Biochemist: The target is a carboxypeptidase regulatory-like domain-containing protein from Pirellulaceae.

Target sequence: MNQTALRMSPSLFAVGCFALFTWIAGCNSNSAMSLVTGKVTMDGKPYANAQVRFVPETGRPSIGLTNEEGVYRLVYIRDTLGAAPGSYKVDITTVHQSTSDADGGKEPPEKIPPKYNTRTELTKTVEPGENVIDFELQSK

Starting minibinder: SVSRPRLYRRYRRELDAARALGASDEEVVALGREIFRKIRTRAGRIALLMAFAQMFDARSEEEALELLRYLRERGVPATEEEMLEAYRYYRRQ

This is the structural model for those sequences.
């Protein structure tokens, strides 16, 4: 049984609160976002379950998650896709789908080298329009 | 020991991953509700509320409390004290 029409949605939250959000950001144009897709490989092979974060100098990051073919698509906020044109630092980490607090938040060792995440050297520019931005990572 | 910053990054990642796969706002809240039910520490609860604040882009304490009302209506039993603490930590990120 699907009761989606009966569910309360954060859209009611948006009617009251998200009007304020658009004020704060000064961002009121849907056309400001450019689509970003791409593929992540490690040593030439598609890398699944990698979270790709495009971090601007100021403001909210855009986030993608790679599928089994290593393909990702950026999401900005809610159902708004993409990222605003500009320069981004990018970090790429593996998702392990852990929901417990029993281990104090301890994660398995990250297989992706630090130069792609905690000490990222990745910088990318998003241009107006559609962008295809690939990451050819090396494990060494 | 429990690390709020590490738990925040974990829960942020979990909620972001669900959104990247097309989860609706209701589905993201349902995922967070199930996580909240399993959390045993205050640091873990604060960390998850920080992840909610990030996901829903709370920009003030007033907005954080409005988000809390939305979450509580959907079965997340967090308190105002926890949400305000979470928002103040999140603001420093």
């Amino acid at each position: 049984m699907n009761q989606t029409a009966l569910r309360m949605s954060p859209s009611l939250f948006a009617v009251g609160c998200f009007a304020l959000f658009t004020w704060i950001a000064g961002c009121n144009s849907n056309s400001a976002m450019s689509l970003v897709t791409g593929k992540v490989t490690m040593d030439g092979k598609p890398y699944a379950n990698a979270q790709v974060r495009f971090v601007p100098e100021t403001g909210r990051p855009s986030i993608g998650l790679t599928n089994e073919e290593g393909v990702y698509r950026l999401v900005y906020i809610r159902d708004t896709l993409g990222a605003a044109p500009g320069s981004y630092k990018v970090d790429i980490t593996t998702v392990h789908q852990s929901t417990s607090d029993a281990d104090g938040g301890k994660e398995p060792p990250e297989k992706i080298p630090p130069k792609y995440n905690t000490r990222t050297e990745l910088t990318k520019t998003v241009e107006p329009g559609e962008n295809v931005i690939d990451f050819e990572l090396q494990s060494k | 020991s429990v690390s709020r910053p590490r738990l925040y990054r974990r829960y942020r990642r979990e909620l972001d991953a669900a959104r990247a796969l097309g989860a609706s706002d209701e589905e993201v809240v349902a995922l967070g509700r199930e996580i909240f039910r399993k959390i045993r520490t205050r640091a873990g609860r604060i960390a998850l509320l920080m992840a909610f604040a990030q996901m829903f882009d709370a920009r003030s304490e007033e907005e954080a409390l409005e988000l809390l009302r939305y979450l509580r209506e959907r079965g997340v039993p967090a308190t105002e004290e926890e949400m305000l603490e979470a928002y103040r930590y999140y603001r420093r990120q």

Structural biologist: Every structure and every effect on binding here is computed, not measured.

Biochemist: The first step combines Arg13Glu, Ala58Trp, Glu63His and Leu67Val. Binder Arg13 rests on target Val95 and forms a salt bridge with Glu107, while binder Glu63 touches target Phe21. The other two make no lasting contact. What happens?

Structural biologist: The variant is far less likely to bind, by the model, and cannot be placed reliably. Glu13 might repel target Glu107, but four simultaneous mutations leave the cause open.

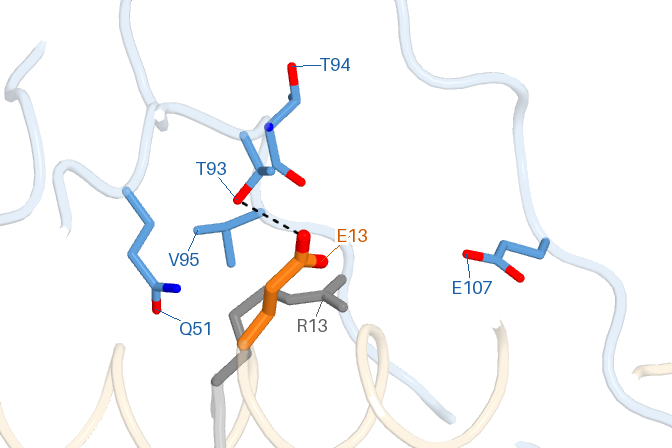
Arg13Glu near target Val95 and Glu107, with the old side chain gray, the new one orange and target residues blue. Only one of the repeated predictions is pictured each time, with dashes for its possible hydrogen bonds; a bond that most other predictions lack is treated as absent in the text.

Biochemist: What about Ala58Ser alone, at that loop position with no regular target contact?

Structural biologist: The calculation is indifferent. Serine finds no partner either, so its hydroxyl probably adds nothing. The starting design remains the parent, our best so far.

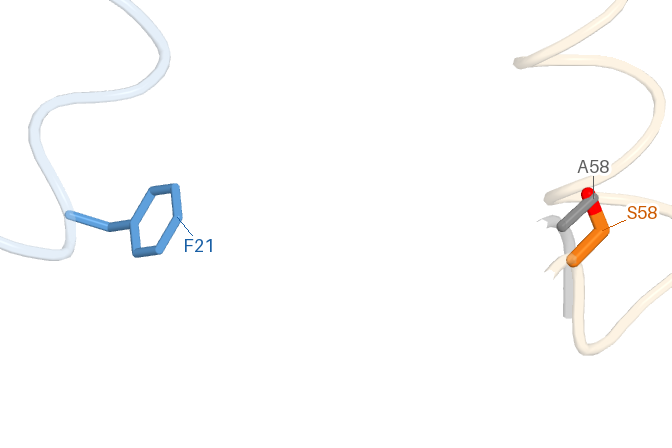
Ala58Ser with target Phe21.

Biochemist: Its neighbor also stays clear of the target. How does Arg59Gln fare?

Structural biologist: No real change is expected. Gln59 stays clear too. Binder Met55 gains a backbone hydrogen bond to target Arg60 while a few first-helix contacts lapse, apparently to little net effect.

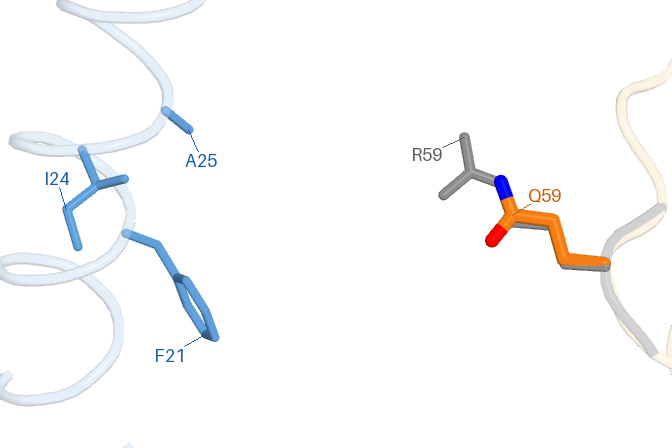
Arg59Gln with target Phe21, Ile24 and Ala25.

Biochemist: Next come Arg19Glu, Glu26Asp, Arg40Glu and Glu63Lys. Binder Arg19 lies against target Val75 and Arg78, Arg40's backbone hydrogen-bonds to target Asp101, and Glu63 touches target Phe21. Glu26 has no steady partner.

Structural biologist: The set is expected to hurt, and no dependable pose emerges. An acid at binder position 40, beside target Asp101, is one suspect among three charge reversals.

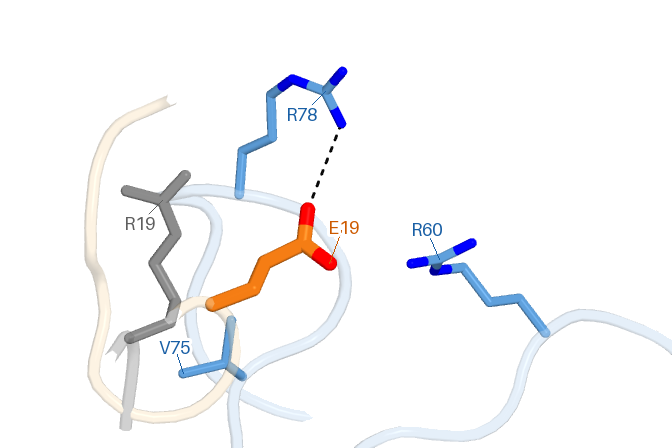
Arg19Glu with target Arg60, Val75 and Arg78.

Biochemist: And Tyr70Phe, in the binder's fourth helix? The tyrosine has no consistent target contact.

Structural biologist: It is about as likely to bind as the parent, by the model. Phenylalanine makes no contact either, and the hydroxyl seems dispensable in this setting. The parent stays.

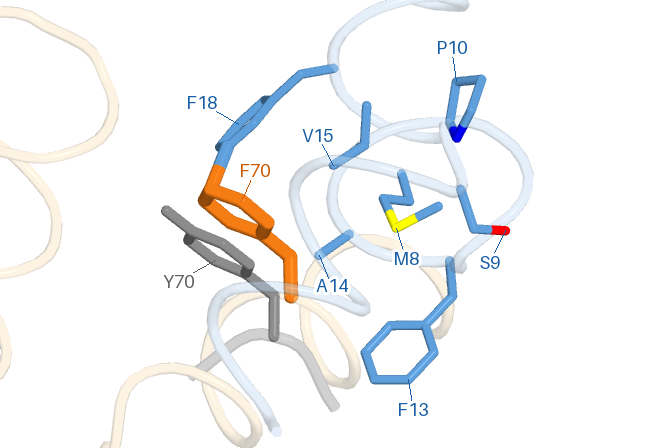
Tyr70Phe with target Met8, Phe13 and Phe18.

Biochemist: In the first helix, Glu14 leans on target Gln97 and hydrogen-bonds to the backbone of Ser98. What does Glu14Tyr do?

Structural biologist: It is favored by the calculation and becomes the parent. The binder shifts and the ring settles on target Thr99. Binder Arg13 trades its Glu107 salt bridge for a hydrogen bond to target Thr93. Shedding a negative charge may suit this target loop, which carries Asp101, Asp103 and Glu107.

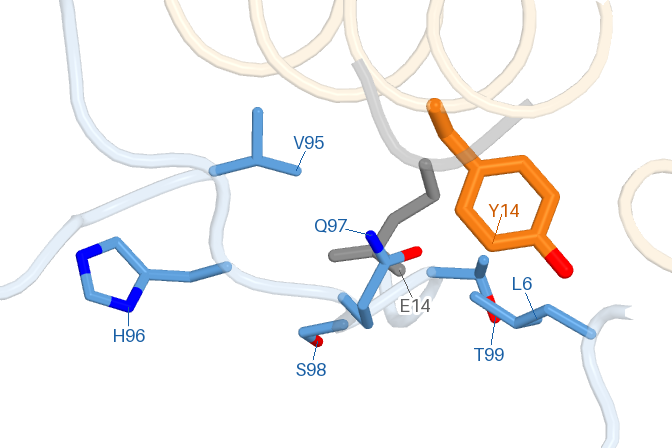
Glu14Tyr with target Gln97, Ser98 and Thr99.

Biochemist: Now Leu7Ser, Arg10Lys, Ala17Leu and Glu27Asp. Binder Leu7 covers target Asp101, Gly104 and Gly105. Arg10 forms salt bridges with target Asp103 and Glu107, and hydrogen bonds with Ser98 and the backbones of Ser100 and Lys106. Ala17 grazes target Gln51, Leu65 and Gln97, and Glu27 has no partner.

Structural biologist: This is strongly disfavored by the calculation, with no trustworthy pose. Lysine keeps the charge but lacks arginine's branched array of hydrogen-bond donors, and serine covers less surface than leucine. Either could matter, though neither is isolated.

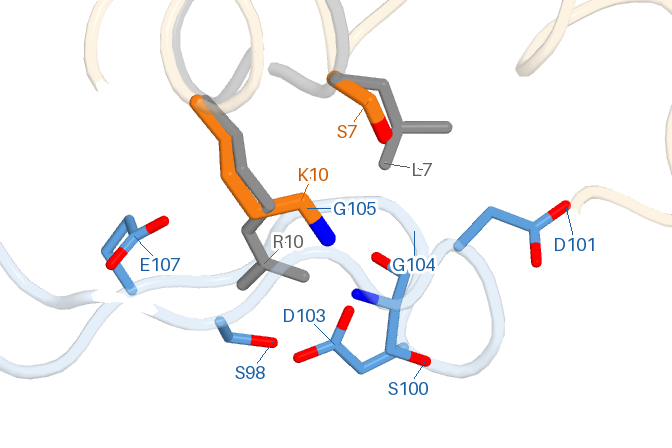
Arg10Lys and Leu7Ser, laid onto the parent's pose, with target Asp101, Asp103, Gly104, Gly105 and Glu107.

Biochemist: Phe56, in the binder's third helix, now only brushes target Ile77. What of Phe56His?

Structural biologist: That is expected to hurt. Histidine just reaches target Arg60, the pose moves, and binder Asp57 loses both its salt bridge with Arg60 and its contact with Ile77. The cost may come through that neighbor.

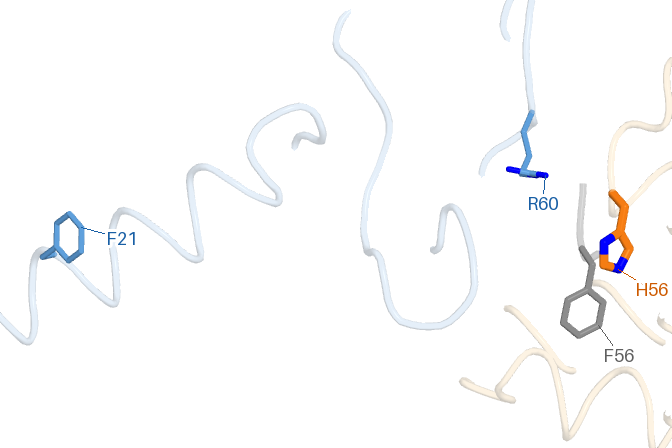
Phe56His with target Phe21 and Arg60.

Biochemist: How about Lys38Asp? That second-helix lysine makes only glancing contact with target Asp101.

Structural biologist: The model makes it less likely to bind. Asp38 is just as marginally in touch with Asp101, so in this pose it may bring like charges together without a compensating bond. Binder Arg13 also loses its hydrogen bond to target Thr93.

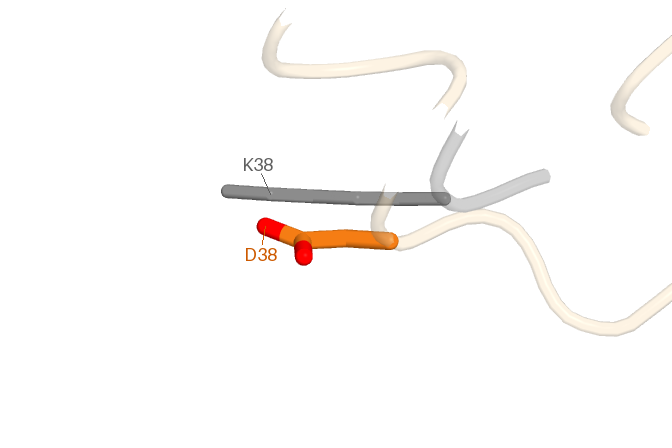
Lys38Asp, with no target residue close enough to be drawn.

Biochemist: Take Ala17Leu by itself, where the alanine skims target Gln51, Leu65 and Gln97.

Structural biologist: The calculation disfavors it. Leucine does pack against target Leu65 and Val95, but the binder moves, losing Arg10's hydrogen bond to target Ser98 and Asp57's salt bridge to target Arg60. In this parent, the extra bulk seems to cost more than it earns.

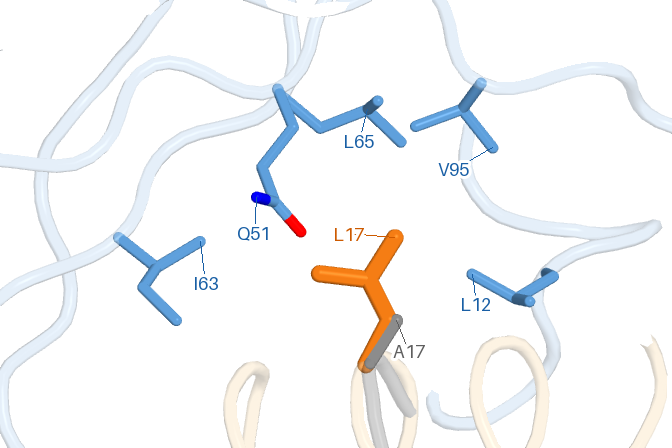
Ala17Leu, with the old binder laid onto the new pose, near target Gln51, Leu65 and Val95.

Biochemist: What does Tyr70Phe do in the Tyr14 parent? Tyr70 still has no steady hold on the target.

Structural biologist: Here it is expected to hurt. Phe70 makes no contact, yet the pose changes. Binder Ser3, Arg6 and Leu7 lose contacts along the target loop, while Arg10 and Tyr11 gain some. The contacts don't explain how a missing hydroxyl does that.

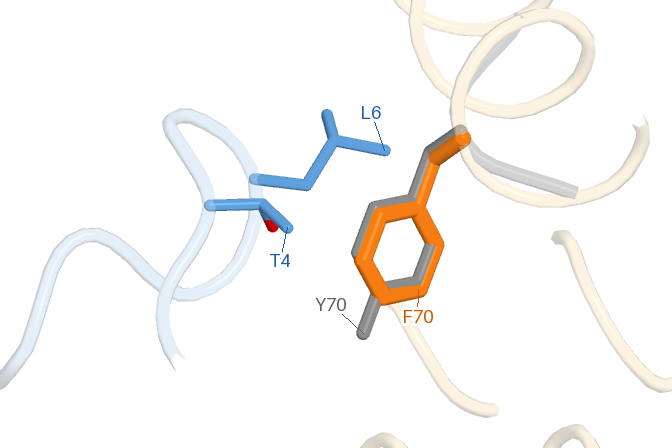
Tyr70Phe, with the old binder laid onto the new pose, near target Thr4 and Leu6.

Biochemist: The next step joins Tyr14Met, Ala17Leu, Lys38Asp and Phe56His. Binder Tyr14 sits on target Thr99. The other three have only the faint contacts we discussed, around target Leu65, Asp101 and Ile77 respectively.

Structural biologist: Together they are more likely to bind, by the model, and all four enter the parent, although three were disfavored singly. In a shifted pose, Met14 lies on target Gln97 and Ser98, Leu17 on Val95, and Asp38 hydrogen-bonds to Thr99. His56 has no steady contact. Binder Arg13 regains target Glu107, and Leu21 adds contacts with target Ile63 and Gly64. Perhaps replacing the ring frees Thr99 for Asp38, but Tyr14Met alone is untested, so the credit belongs to the combination.

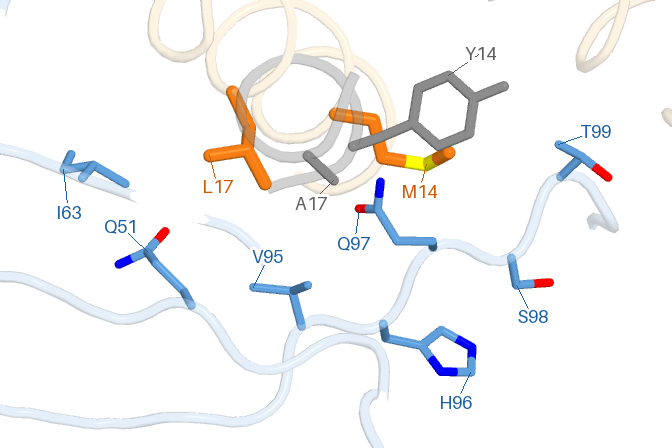
Tyr14Met and Ala17Leu with target Val95, Gln97, Ser98 and Thr99.

Biochemist: And Arg10Pro? Binder Arg10 still bridges target Asp103 and Glu107, touches Gly105 and bonds to the Ser100 and Lys106 backbones.

Structural biologist: That is expected to hurt badly, and the model finds no convincing placement. Proline can supply neither the charge nor the hydrogen bonds, and it tends to break helices. Both effects probably contribute.

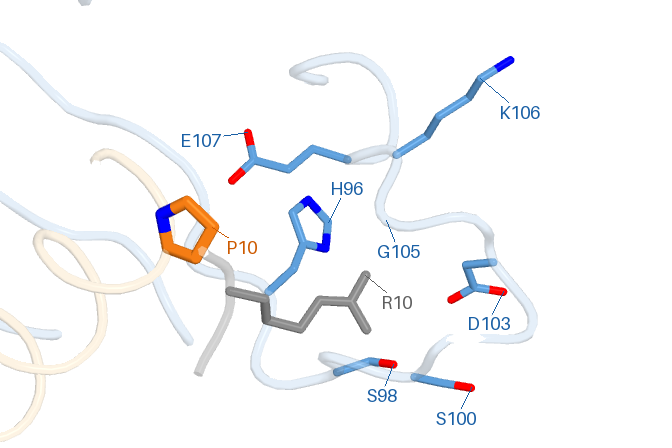
Arg10Pro with target Ser100, Asp103, Gly105, Lys106 and Glu107.

Biochemist: What about Met14Ile, with the methionine lying along target Gln97 and Ser98?

Structural biologist: It is disfavored by the calculation. Ile14 moves onto target Thr99, as does binder Tyr11, while binder Glu34 and Asp38 lose their contacts there. A stiff, branched side chain may compete for Thr99, whereas flexible methionine leaves it available.

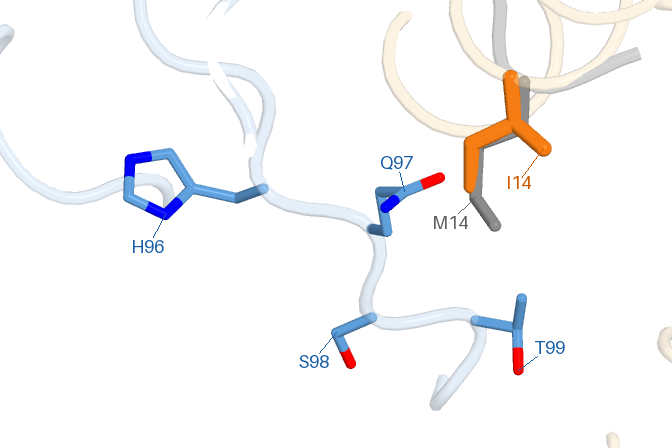
Met14Ile with target Gln97, Ser98 and Thr99.

Biochemist: Then Leu7His, Tyr11Lys, Leu17Gln and Ile39Val. Binder Leu7 covers target Asp101, Gly104 and Gly105, and Tyr11 lightly touches target Ser98 through Asp101. Leu17 meets target Val95, and Ile39 meets Asp101.

Structural biologist: The variant is much less likely to bind, by the model, and has no reliable pose. Making two packing leucines polar and trimming an isoleucine plausibly erodes the fit, but we can't apportion the loss.

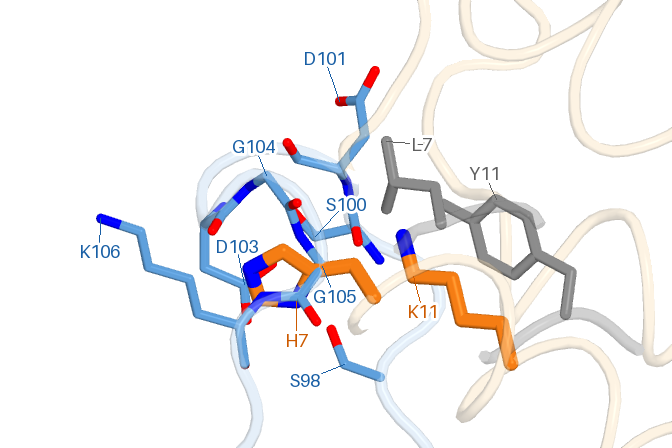
Leu7His and Tyr11Lys, laid onto the parent's pose, with target Ser98, Asp101, Gly104 and Gly105.

Biochemist: What does Glu63Ile do? In this parent, that fourth-helix glutamate no longer has a steady target contact.

Structural biologist: It is expected to help, and it is carried forward. Isoleucine makes no steady contact either, so the interface offers no direct explanation.

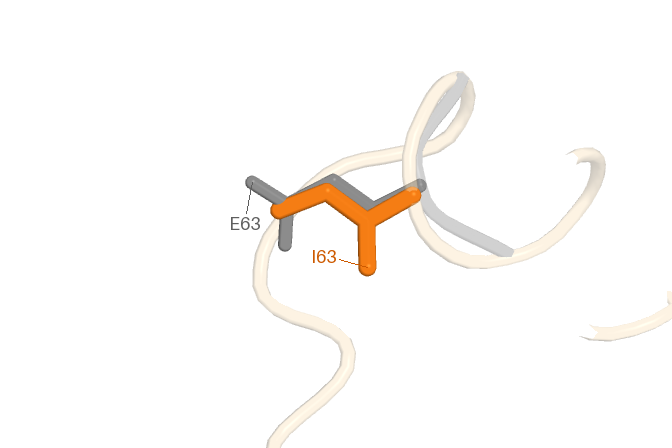
Glu63Ile, with the old binder laid onto the new pose and no target residue close enough to be drawn.

Biochemist: Which design comes out best overall?

Structural biologist: That one, carrying Glu14Met, Ala17Leu, Lys38Asp, Phe56His and Glu63Ile relative to the start. The calculation favors it by a wide margin over the starting design and is confident of its interface.

Final sequence: SVSRPRLYRRYRRMLDLARALGASDEEVVALGREIFRDIRTRAGRIALLMAFAQMHDARSEEIALELLRYLRERGVPATEEEMLEAYRYYRRQ

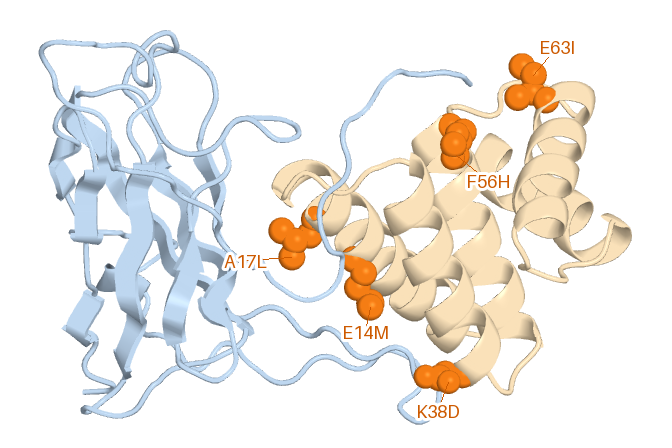
The whole final complex, with the target pale blue, the binder pale orange and side chains that differ from the start as orange spheres.

Biochemist: So what does this target want from a binder?

Structural biologist: The predictions favor a grip on the acidic, glycine-containing target loop from Val95 to Glu107. Arginine at binder position 10 is central, pairing with target Asp103 and Glu107 and hydrogen-bonding to His96 and the loop backbone. Arg13 adds a second salt bridge to Glu107. Binder Leu7 and Ile39 provide nonpolar packing around target Asp101, which also hydrogen-bonds to binder Thr41 and the Arg40 backbone.

Further along, they favor flexible methionine at binder position 14 against target Gln97 and Ser98, with Asp38 bonding to target Thr99. Binder Leu17 and Leu21 cover the hydrophobic patch of target Ile63, Leu65 and Val95. Ile63 of the binder is favored too, for no evident reason.

They argue against proline at position 10, isoleucine in place of Met14, and introducing Leu17, Asp38 or His56 singly into the Tyr14 design. Acids at 13 or 40, lysine at 10 and polar residues at 7 also look risky, though that evidence comes only from combined mutations.